Shaping a nanobody against a bacterial MBL fold metallo-hydrolase

An arginine sits in one of the loops of our target, offering a binder both a positive charge and a stretch of backbone for hydrogen bonding. The target is a bacterial MBL fold metallo-hydrolase, and the binder was a nanobody. All the structures and binding effects here are model predictions, and experiments might show something different.

Here is the target: MLIECLPTGMFDSNCYIVYNNNEGIIIDAGVSTEEVMKVLDEKKIKIKYIVLTHVHIDHICHVDELREKTGAEVLVHENDSKKLLDPGLNGSGLYGQRMSFKAADRVLKDGDEISAGGINFEIIHTPGHSSGCICIKAENRLFTGDTLFKMARGRTDLGDGDEEEILFSIRNKLMTLDEKTIVYPGHGPATTIGAEKAYH

And here is the starting nanobody: QVQLQESGGGLVQPGGSLRLSCAASGSISSNYIRGWYRQAPGKQREPVAISSFRGNTIYAEPVKGRFTISRDNAQNKVYLQMNSLKPEDTAVYYCWLGSYASPPESWGQGTQVTVSS

This is the structural model for those sequences.
Amino acid sequence: MLIECLPTGMFDSNCYIVYNNNEGIIIDAGVSTEEVMKVLDEKKIKIKYIVLTHVHIDHICHVDELREKTGAEVLVHENDSKKLLDPGLNGSGLYGQRMSFKAADRVLKDGDEISAGGINFEIIHTPGHSSGCICIKAENRLFTGDTLFKMARGRTDLGDGDEEEILFSIRNKLMTLDEKTIVYPGHGPATTIGAEKAYH
Amino acid sequence: QVQLQESGGGLVQPGGSLRLSCAASGSISSNYIRGWYRQAPGKQREPVAISSFRGNTIYAEPVKGRFTISRDNAQNKVYLQMNSLKPEDTAVYYCWLGSYASPPESWGQGTQVTVSS
């Protein structure tokens, strides 16, 4: 399993390309389509899915163009799915951008599994930063979006965020994972579950 | 809590320029985005310019090409250069720090900008 991190998204968001055998997924769509396509073309990667960790503008702002250029299906948790169409719910209105995006091709639920390039990806519903936040687990790797960061957690004061929910998600769903699990957050540098246990 | 203090507002004629400055009371960590909002009388507070830690910027459409946000991470300062000012730019301008993490944000007290002949 190979991972490319593009840390150049809107508000310095991370876009991850996770692949094996020249087939993979994209996690979040905040990085320009031009930059993403350059990596896909250079490494000869076919994208099966674009998986959105949550529907906030800095993680979705290029999703429609990226879907068109790759032919990939866009996946999002059912609780965030309708937010794609609504600038007030996806946060674009807060920043004067007022953007609406096409509906996801499929909705996800807790415990769903998807596969690409022989990699199995498990969906963990981790509400709190938004009601539809997910983490994506593959092997010893965890993509946490805006739920868990290195030495921090996602804000809960926007939209349908909830402080008690994010704490429950982190403590009961993430901190119970193997301590050597590598965490790839939606912003900032990688960490491990073991390193975060003492903080959270 | 980081405290923010704006300066550089005032009265200016149409077509003139002002430079706003915002000083933070402590270090601005890399997880903060920063920017300027404004509120005109009878209107909602609206974003003007936002910069990420890495320097990626977003401008509101009415100010594109006229306003420039910049920052000095070492001095914990954020600036807004406002050129070609118009009467519709009249507002209280607020310095703002936002974060994707908790705790989420801080606001300055505001500085008045008035563009009038």
């Amino acid at each position: 399993m190979l991972i490319e991190c593009l840390p150049t998204g809107m508000f310095d968001s991370n876009c991850y390309i996770v692949y094996n055998n020249n087939e993979g997924i994209i996690i979040d769509a905040g990085v320009s389509t031009e930059e993403v396509m350059k990596v896909l073309d250079e490494k000869k990667i076919k994208i099966k899915y674009i998986v959105l960790t949550h529907v906030h503008i800095d993680h979705i702002c290029h999703v429609d163009e990226l879907r068109e250029k790759t032919g990939a299906e866009v996946l999002v948790h059912e609780n965030d799915s309708k937010k794609l169409l609504d600038p007030g719910l996806n946060g674009s209105g807060l920043y004067g951008q007022r953007m609406s995006f096409k509906a996801a091709d499929r909705v996800l639920k807790d415990g769903d599994e998807i596969s690409a390039g022989g990699i199995n990806f498990e969906i963990i519903h981790t509400p709190g930063h938004s009601s539809g936040c997910i983490c994506i687990k593959a092997e010893n790797r965890l993509f946490t979006g805006d739920t868990l960061f290195k030495m921090a957690r996602g804000r809960t004061d926007l939209g349908d965020g909830d402080e008690e929910e994010i704490l429950f998600s982190i403590r009961n769903k993430l901190m119970t994972l193997d301590e050597k699990t590598i965490v790839y957050p939606g912003h900032g540098p990688a960490t491990t579950i073991g390193a975060e246990k003492a903080y959270h | 809590q980081v405290q923010l203090q704006e300066s550089g507002g005032g009265l200016v004629q149409p077509g003139g320029s002002l430079r706003l400055s915002c000083a933070a009371s402590g270090s601005i960590s890399s997880n903060y985005i920063r920017g300027w909002y404004r509120q005109a009388p009878g209107k909602q507070r609206e974003p003007v310019a936002i910069s990420s830690f890495r320097g990626n910027t977003i401008y509101a459409e009415p100010v594109k090409g006229r306003f420039t946000i910049s920052r000095d991470n070492a001095q914990n300062k954020v600036y807004l250069q406002m050129n070609s000012l118009k009467p519709e730019d009249t507002a209280v301008y607020y310095c703002w720090l936002g974060s994707y993490a908790s705790p989420p944000e801080s606001w300055g007290q505001g500085t008045q900008v008035t563009v009038s002949s």

I number both chains sequentially, without an antibody numbering scheme. That arginine is the target's Arg155, and at the start the nanobody's CDR3 lay along it, reaching the target's Phe149, Asp157 and His187 as well. CDR2 gathered around the target's Asp12, while CDR1, CDR2 and the framework supplied nonpolar contacts to the target's Phe11 and Tyr95. Each trial edited the best design so far, which I call the incumbent.

The first trial changed proline 104 to glycine in CDR3, and the variant was predicted to bind far more avidly than the starting design. Proline had rested against the target's Arg155 and Asp157, whereas glycine made a backbone hydrogen bond to Asp157. Glycine has the amide hydrogen that proline lacks and can bend in more ways, which probably let the loop settle differently. The binder's Pro103 now met Asp157 and its Trp96 met the target's Tyr95, although its Ser102 lost a backbone bond to the target's Arg153 and its Glu105 lost a salt bridge to Arg155. This became the incumbent.

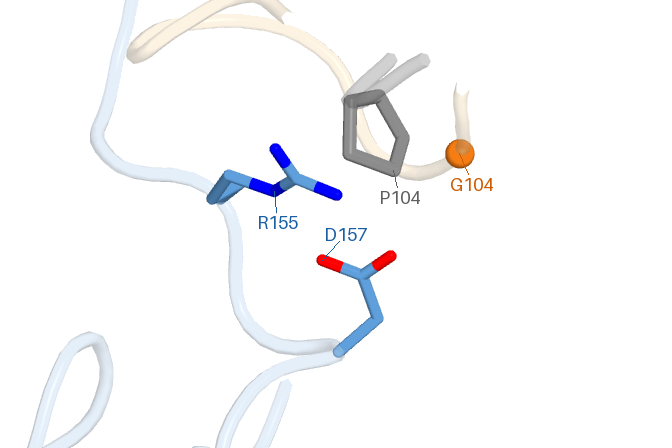
Proline 104 to glycine beside the target's Arg155 and Asp157, with the old side chain in gray, the new one in orange and target residues in blue. The close-ups each come from a single predicted structure, whose polar contacts are dashed; a bond that most other predictions lack is treated as absent in the text.

Next door, trial two changed proline 103 to asparagine. Predicted binding against the incumbent: stronger. Proline had simply leaned on the target's Asp157. Asparagine kept that contact and added hydrogen bonds to the side chain and backbone of the target's Thr156, and the binder's Glu105 recovered its salt bridge. A small amide seemed well suited to this polar stretch, and the edit was kept.

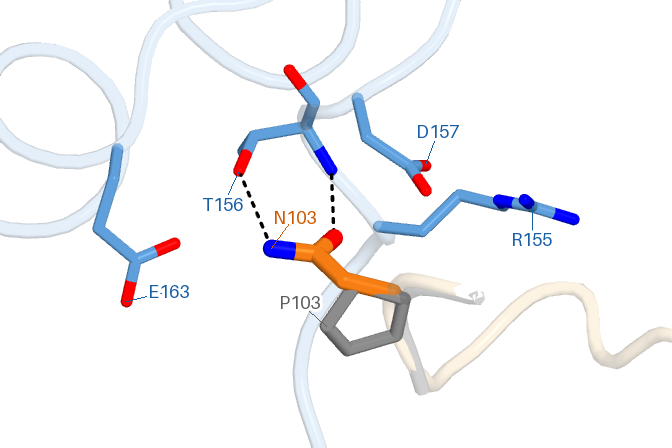
Proline 103 to asparagine, with the target's Arg155, Thr156 and Asp157.

Trial three changed alanine 101 to arginine, also in CDR3, and predicted affinity decreased. The longer side chain kept the contact with the target's Phe149 and reached Ala152, but the binder lost the Glu105 salt bridge and the bond from Asn103 to the target's Thr156 side chain. Perhaps a bulky cation so near the target's arginines unsettled the loop. Alanine stayed.

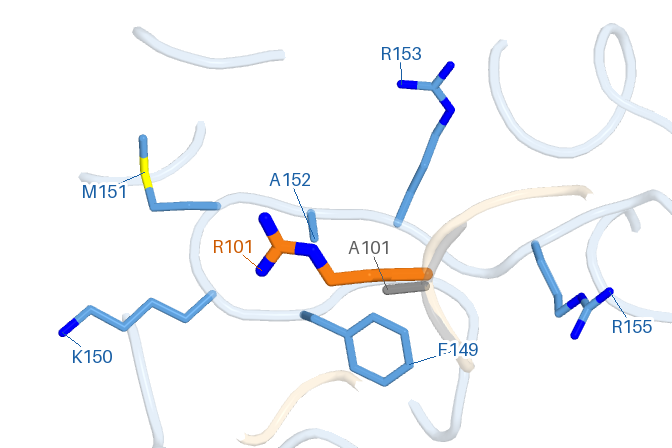
Alanine 101 to arginine, near the target's Phe149, Ala152, Arg153 and Arg155.

Trial four changed serine 102 to glutamate, and one would expect this variant to bind about as tightly as the incumbent. Both residues only grazed the target's Arg155, so the added negative charge apparently found no steady partner. The incumbent stood.

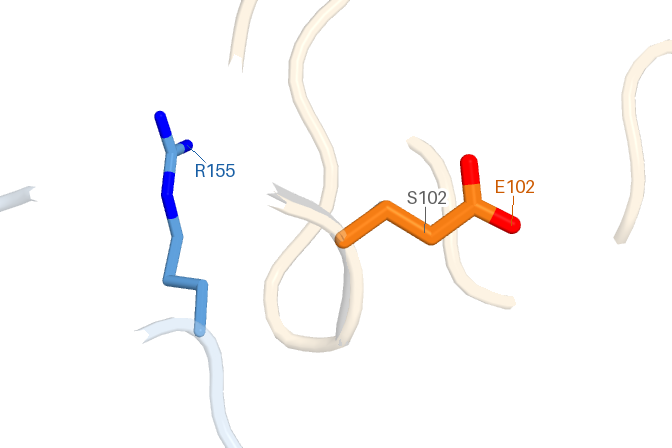
Serine 102 to glutamate, beside the target's Arg155.

Trial five changed isoleucine 58 to valine in CDR2, and the complex was predicted to form about as readily as before. The shorter side chain still met the target's Gln97 but traded Phe11 for Met10, while the binder's Tyr37 gained a hydrogen bond to the backbone of the target's Leu94. Either branched hydrocarbon seemed to serve, and isoleucine remained.

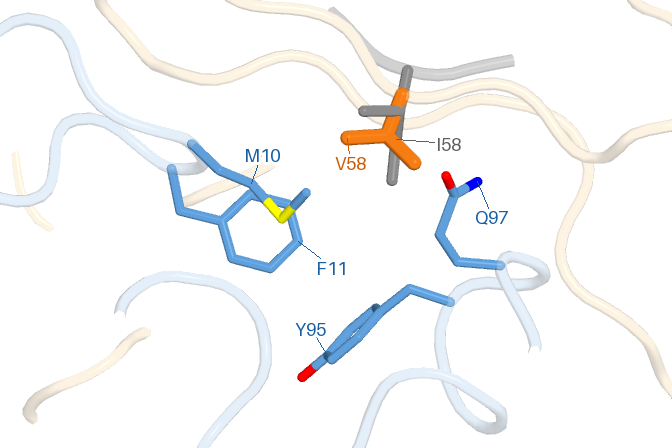
Isoleucine 58 to valine, among the target's Met10, Phe11, Tyr95 and Gln97.

Trial six changed isoleucine 50 to leucine in CDR2, giving a variant likely to bind about as well as the incumbent. Leucine added the target's Phe11 to the existing contact with Tyr95, but the binder's Trp96 left Tyr95 and its Glu105 salt bridge disappeared. The gains and losses may have balanced, and the edit was not adopted.

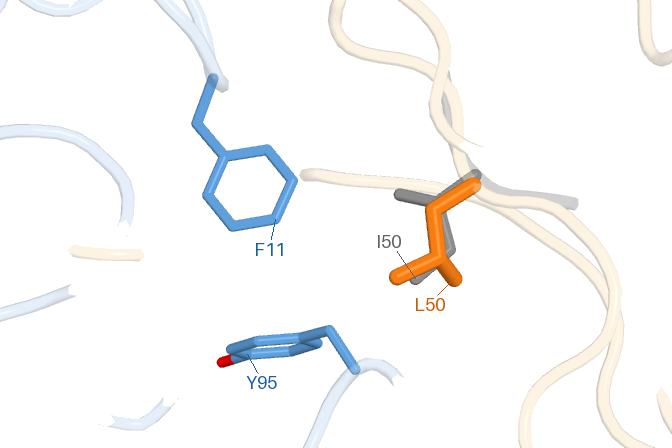
Isoleucine 50 to leucine, with the target's Phe11 and Tyr95.

Trial seven changed phenylalanine 53 to histidine in CDR2. The computed comparison with the incumbent: equivalent. This position bonded to the target's Asp12 through its backbone, which either residue could do. The binder's Asn103 also gained a bond to the backbone of the target's Asp157, with no evident benefit. Phenylalanine stayed.

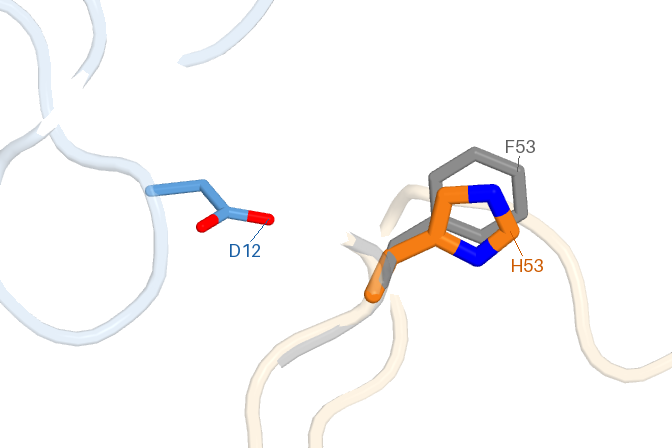
Phenylalanine 53 to histidine, beside the target's Asp12.

Trial eight made three CDR3 edits: tyrosine 100 to glutamine, serine 102 to threonine and glycine 104 to tyrosine. Predicted affinity fell sharply. Glutamine still touched the target's His187 but lost tyrosine's contact with Phe149 and its backbone pairing with Arg155. Threonine, like serine, hardly met Arg155, and Tyr104 gave up the bond to the target's Asp157 without finding another partner. The binder's Asn103 also let go of the Thr156 side chain. With several supports removed together, I cannot blame any one edit, and none was kept.

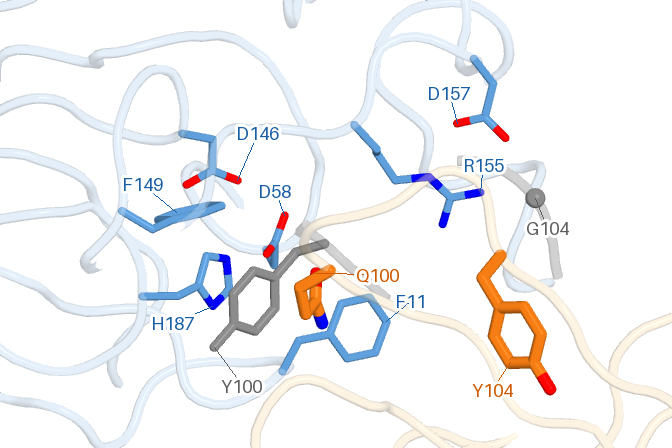
Tyrosine 100 to glutamine and glycine 104 to tyrosine, with the target's Phe149, Arg155, Asp157 and His187.

Trial nine changed asparagine 56 to tyrosine in CDR2, and we would expect binding about as tight as the incumbent's. The hydrogen bond to the target's Asp12 gave way to a ring lying against its Gly9 and Met10. Surface contact apparently made up for the polar bond, but the incumbent was retained.

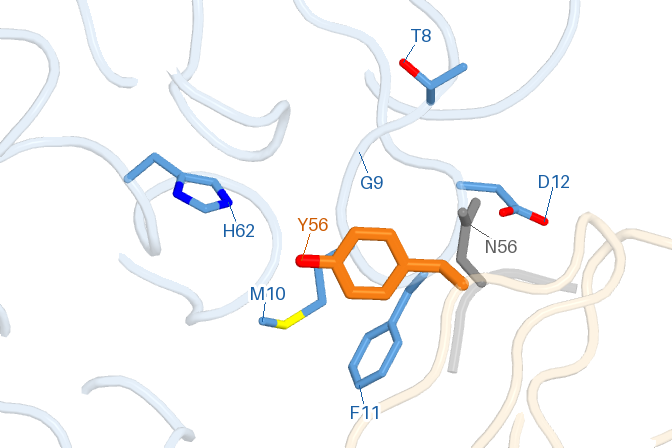
Asparagine 56 to tyrosine, with the target's Gly9, Met10 and Asp12.

Trial ten combined serine 52 to lysine in CDR2 with tryptophan 96 to isoleucine and alanine 101 to leucine in CDR3. The complex was predicted to form far less readily. The original residues had met the target at Phe11 and Asp12, at Tyr95 and at Phe149, respectively. The variant could not be placed reliably on the target, so there were no new contacts to explain the result. Lysine may have been too long for serine's snug position, but that is a guess. All three edits were dropped.

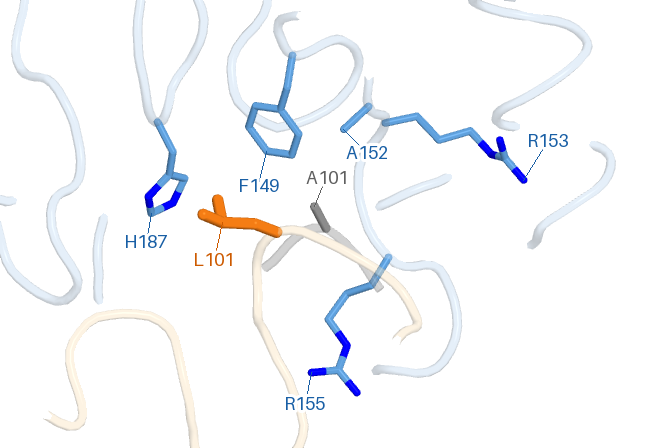
Alanine 101 to leucine, with the target's Phe149, Ala152 and Arg155.

Trial eleven changed isoleucine 50 to valine, arginine 54 to glutamine and glycine 104 to leucine, and this variant was likely to bind far less avidly than the incumbent. Valine still reached the target's Tyr95. Glutamine, in CDR2, touched the target's Asp12 but lost the backbone bond to it and the contact with Pro7. Leucine met the target's Ala152 instead of bonding to Asp157, and the binder's Asn103 again released the Thr156 side chain. Both loops had lost contacts, so the cause stayed ambiguous, and the set was discarded.

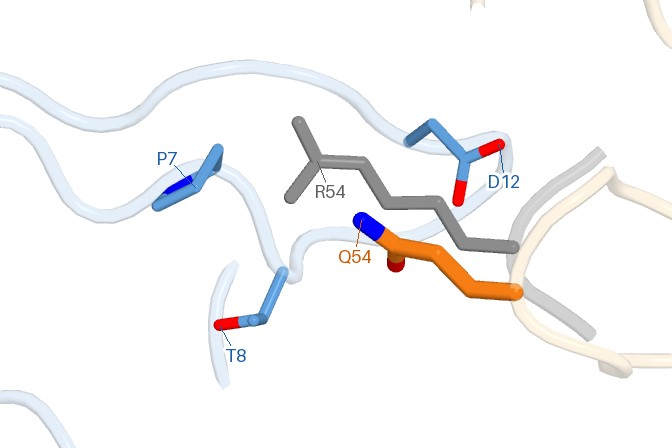
Arginine 54 to glutamine, near the target's Pro7 and Asp12.

Trial twelve changed glycine 104 to asparagine on its own. Modelled binding relative to the incumbent: weaker. The backbone bond to the target's Asp157 vanished, and asparagine made no lasting contact. It has an amide hydrogen too, so merely having that donor was apparently not enough. Glycine stayed.

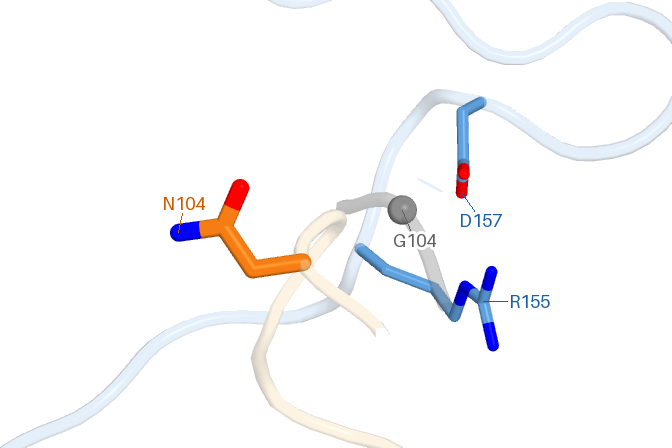
Asparagine in place of glycine 104, with the target's Arg155 and Asp157.

Trial thirteen changed isoleucine 50 to tryptophan, alanine 101 to valine and serine 102 to tryptophan, and computed affinity dropped steeply. Trp50 still met the target's Tyr95, and Trp102 only skimmed Arg155. Val101 kept the target's Phe149 and added Ala152 and a backbone pairing with Arg155. Yet the binder lost its Trp96 contact with Tyr95, its Asn103 bond to the Thr156 side chain and its Glu105 salt bridge. The combined bulk may have displaced these neighbors, and nothing was carried forward.

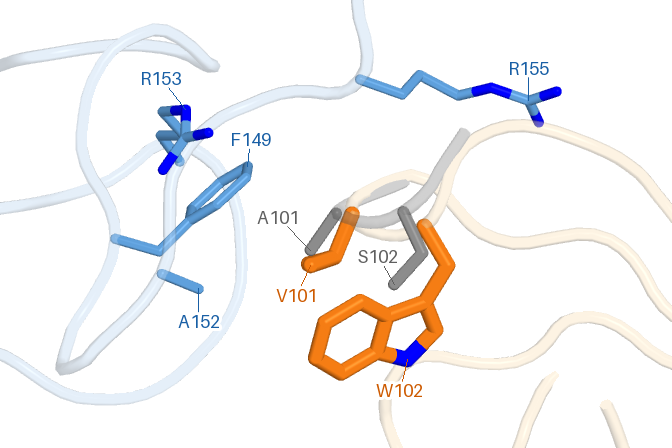
Alanine 101 to valine and serine 102 to tryptophan, with the target's Phe149, Ala152 and Arg155.

Trial fourteen changed glycine 104 to serine, which one would expect to bind more weakly than the incumbent. Even this small side chain cost the bond to the target's Asp157, and a new backbone bond from the binder's Ser102 to the target's Arg155 did not compensate. Every other residue tried at 104 lacked that Asp157 bond, suggesting a backbone shape or tight fit that favored glycine. It was retained.

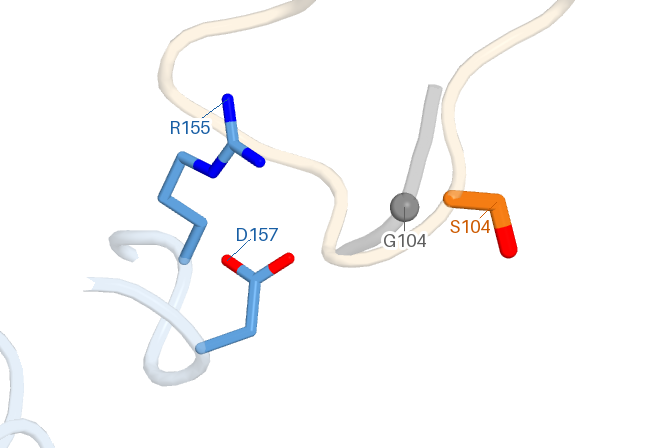
Glycine 104 to serine, beside the target's Arg155 and Asp157.

Trial fifteen changed arginine 54 to lysine, and the complex was expected to form about as readily as the incumbent's. Lysine preserved the contact and backbone bond with the target's Asp12, and hydrogen bonded to the backbone of Pro7, where arginine had simply rested. Either long, positive side chain seemed comfortable beside this aspartate. Arginine remained.

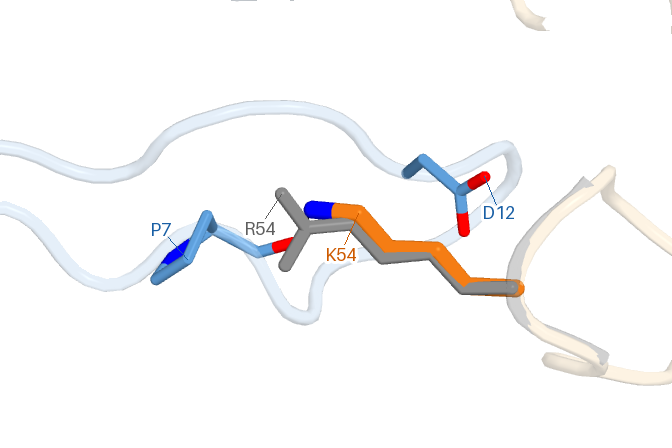
Arginine 54 to lysine, with the target's Pro7 and Asp12.

Trial sixteen changed isoleucine 33 to leucine in CDR1, along with serine 102 to glutamate and glutamate 105 to aspartate in CDR3. The variant was predicted to bind more avidly than the incumbent. Leucine kept the contact with the target's Phe11, aspartate kept the salt bridge to Arg155, and Glu102 now bonded to Arg155 through its own backbone. A shorter acid at 105 may have drawn the loop closer. But Glu102 alone had made no difference, and the other two edits were never isolated, so the credit belonged to the set. It became the incumbent.

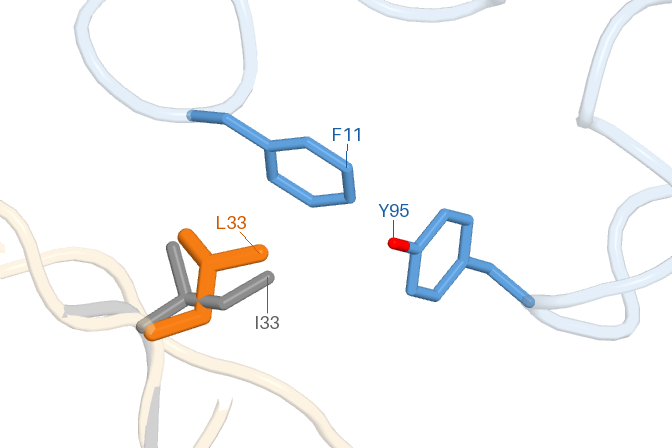
Isoleucine 33 to leucine, beside the target's Phe11 and Tyr95.

Trial seventeen changed glycine 98 to alanine in CDR3. Predicted binding beside the incumbent's: equivalent. Both residues made only glancing contact with the target's Arg155, so the methyl group seemed to be tolerated without adding anything. Glycine stayed.

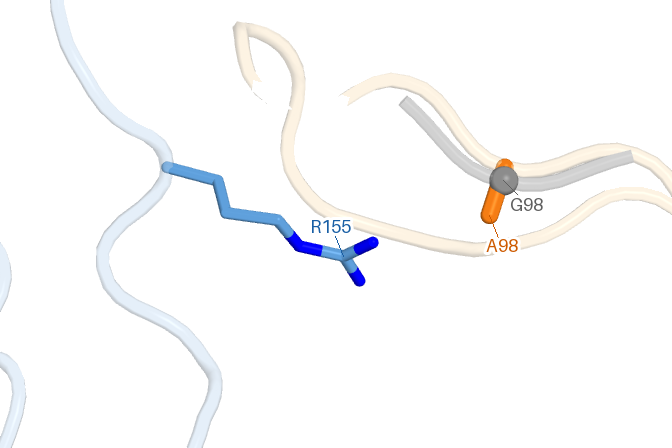
Glycine 98 to alanine, near the target's Arg155.

The best design overall was therefore the one from trial sixteen, carrying Leu33, Glu102, Asn103, Gly104 and Asp105. It was predicted to bind far better than the start, with a confidently modelled interface.

Its sequence was: QVQLQESGGGLVQPGGSLRLSCAASGSISSNYLRGWYRQAPGKQREPVAISSFRGNTIYAEPVKGRFTISRDNAQNKVYLQMNSLKPEDTAVYYCWLGSYAENGDSWGQGTQVTVSS

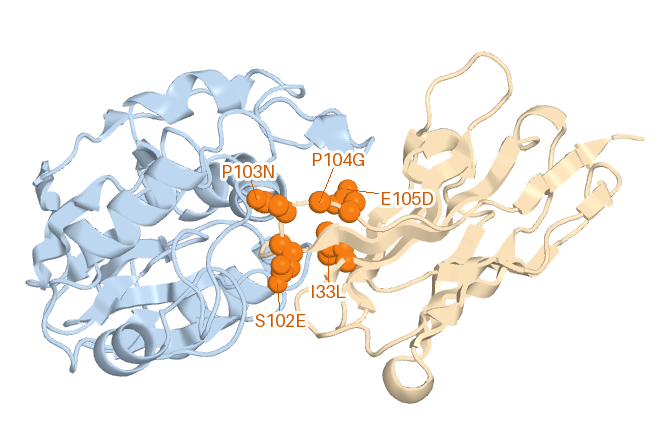
The whole final complex, with the target in pale blue, the binder in pale orange and the side chains that differ from the start as orange spheres.

So what did this target want? Above all, the predictions favored a CDR3 that followed the target's Arg155, Thr156 and Asp157 closely. On the binder, that meant glycine at 104, asparagine's hydrogen bonding amide at 103, and backbone bonds to Arg155 from positions 99, 100 and 102. An acid at 105 paired with Arg155, though that bridge could be lost without a net predicted cost. The binder's aromatic Tyr100 and small Ala101 covered the target's Phe149.

Elsewhere, the favored design put aliphatic residues at 33, 50 and 58, together with Pro47 and Trp96, against the target's Phe11 and Tyr95. Around the target's Asp12 it kept a small hydroxyl at 52 and a long, positive side chain at 54, while 53 and 56 tolerated the alternatives tried. The predictions argued against proline at 103, replacing glycine at 104, arginine at 101, and enlarging several interface residues at once, since extra contacts at one position could come at the expense of the hydrogen bonds along CDR3.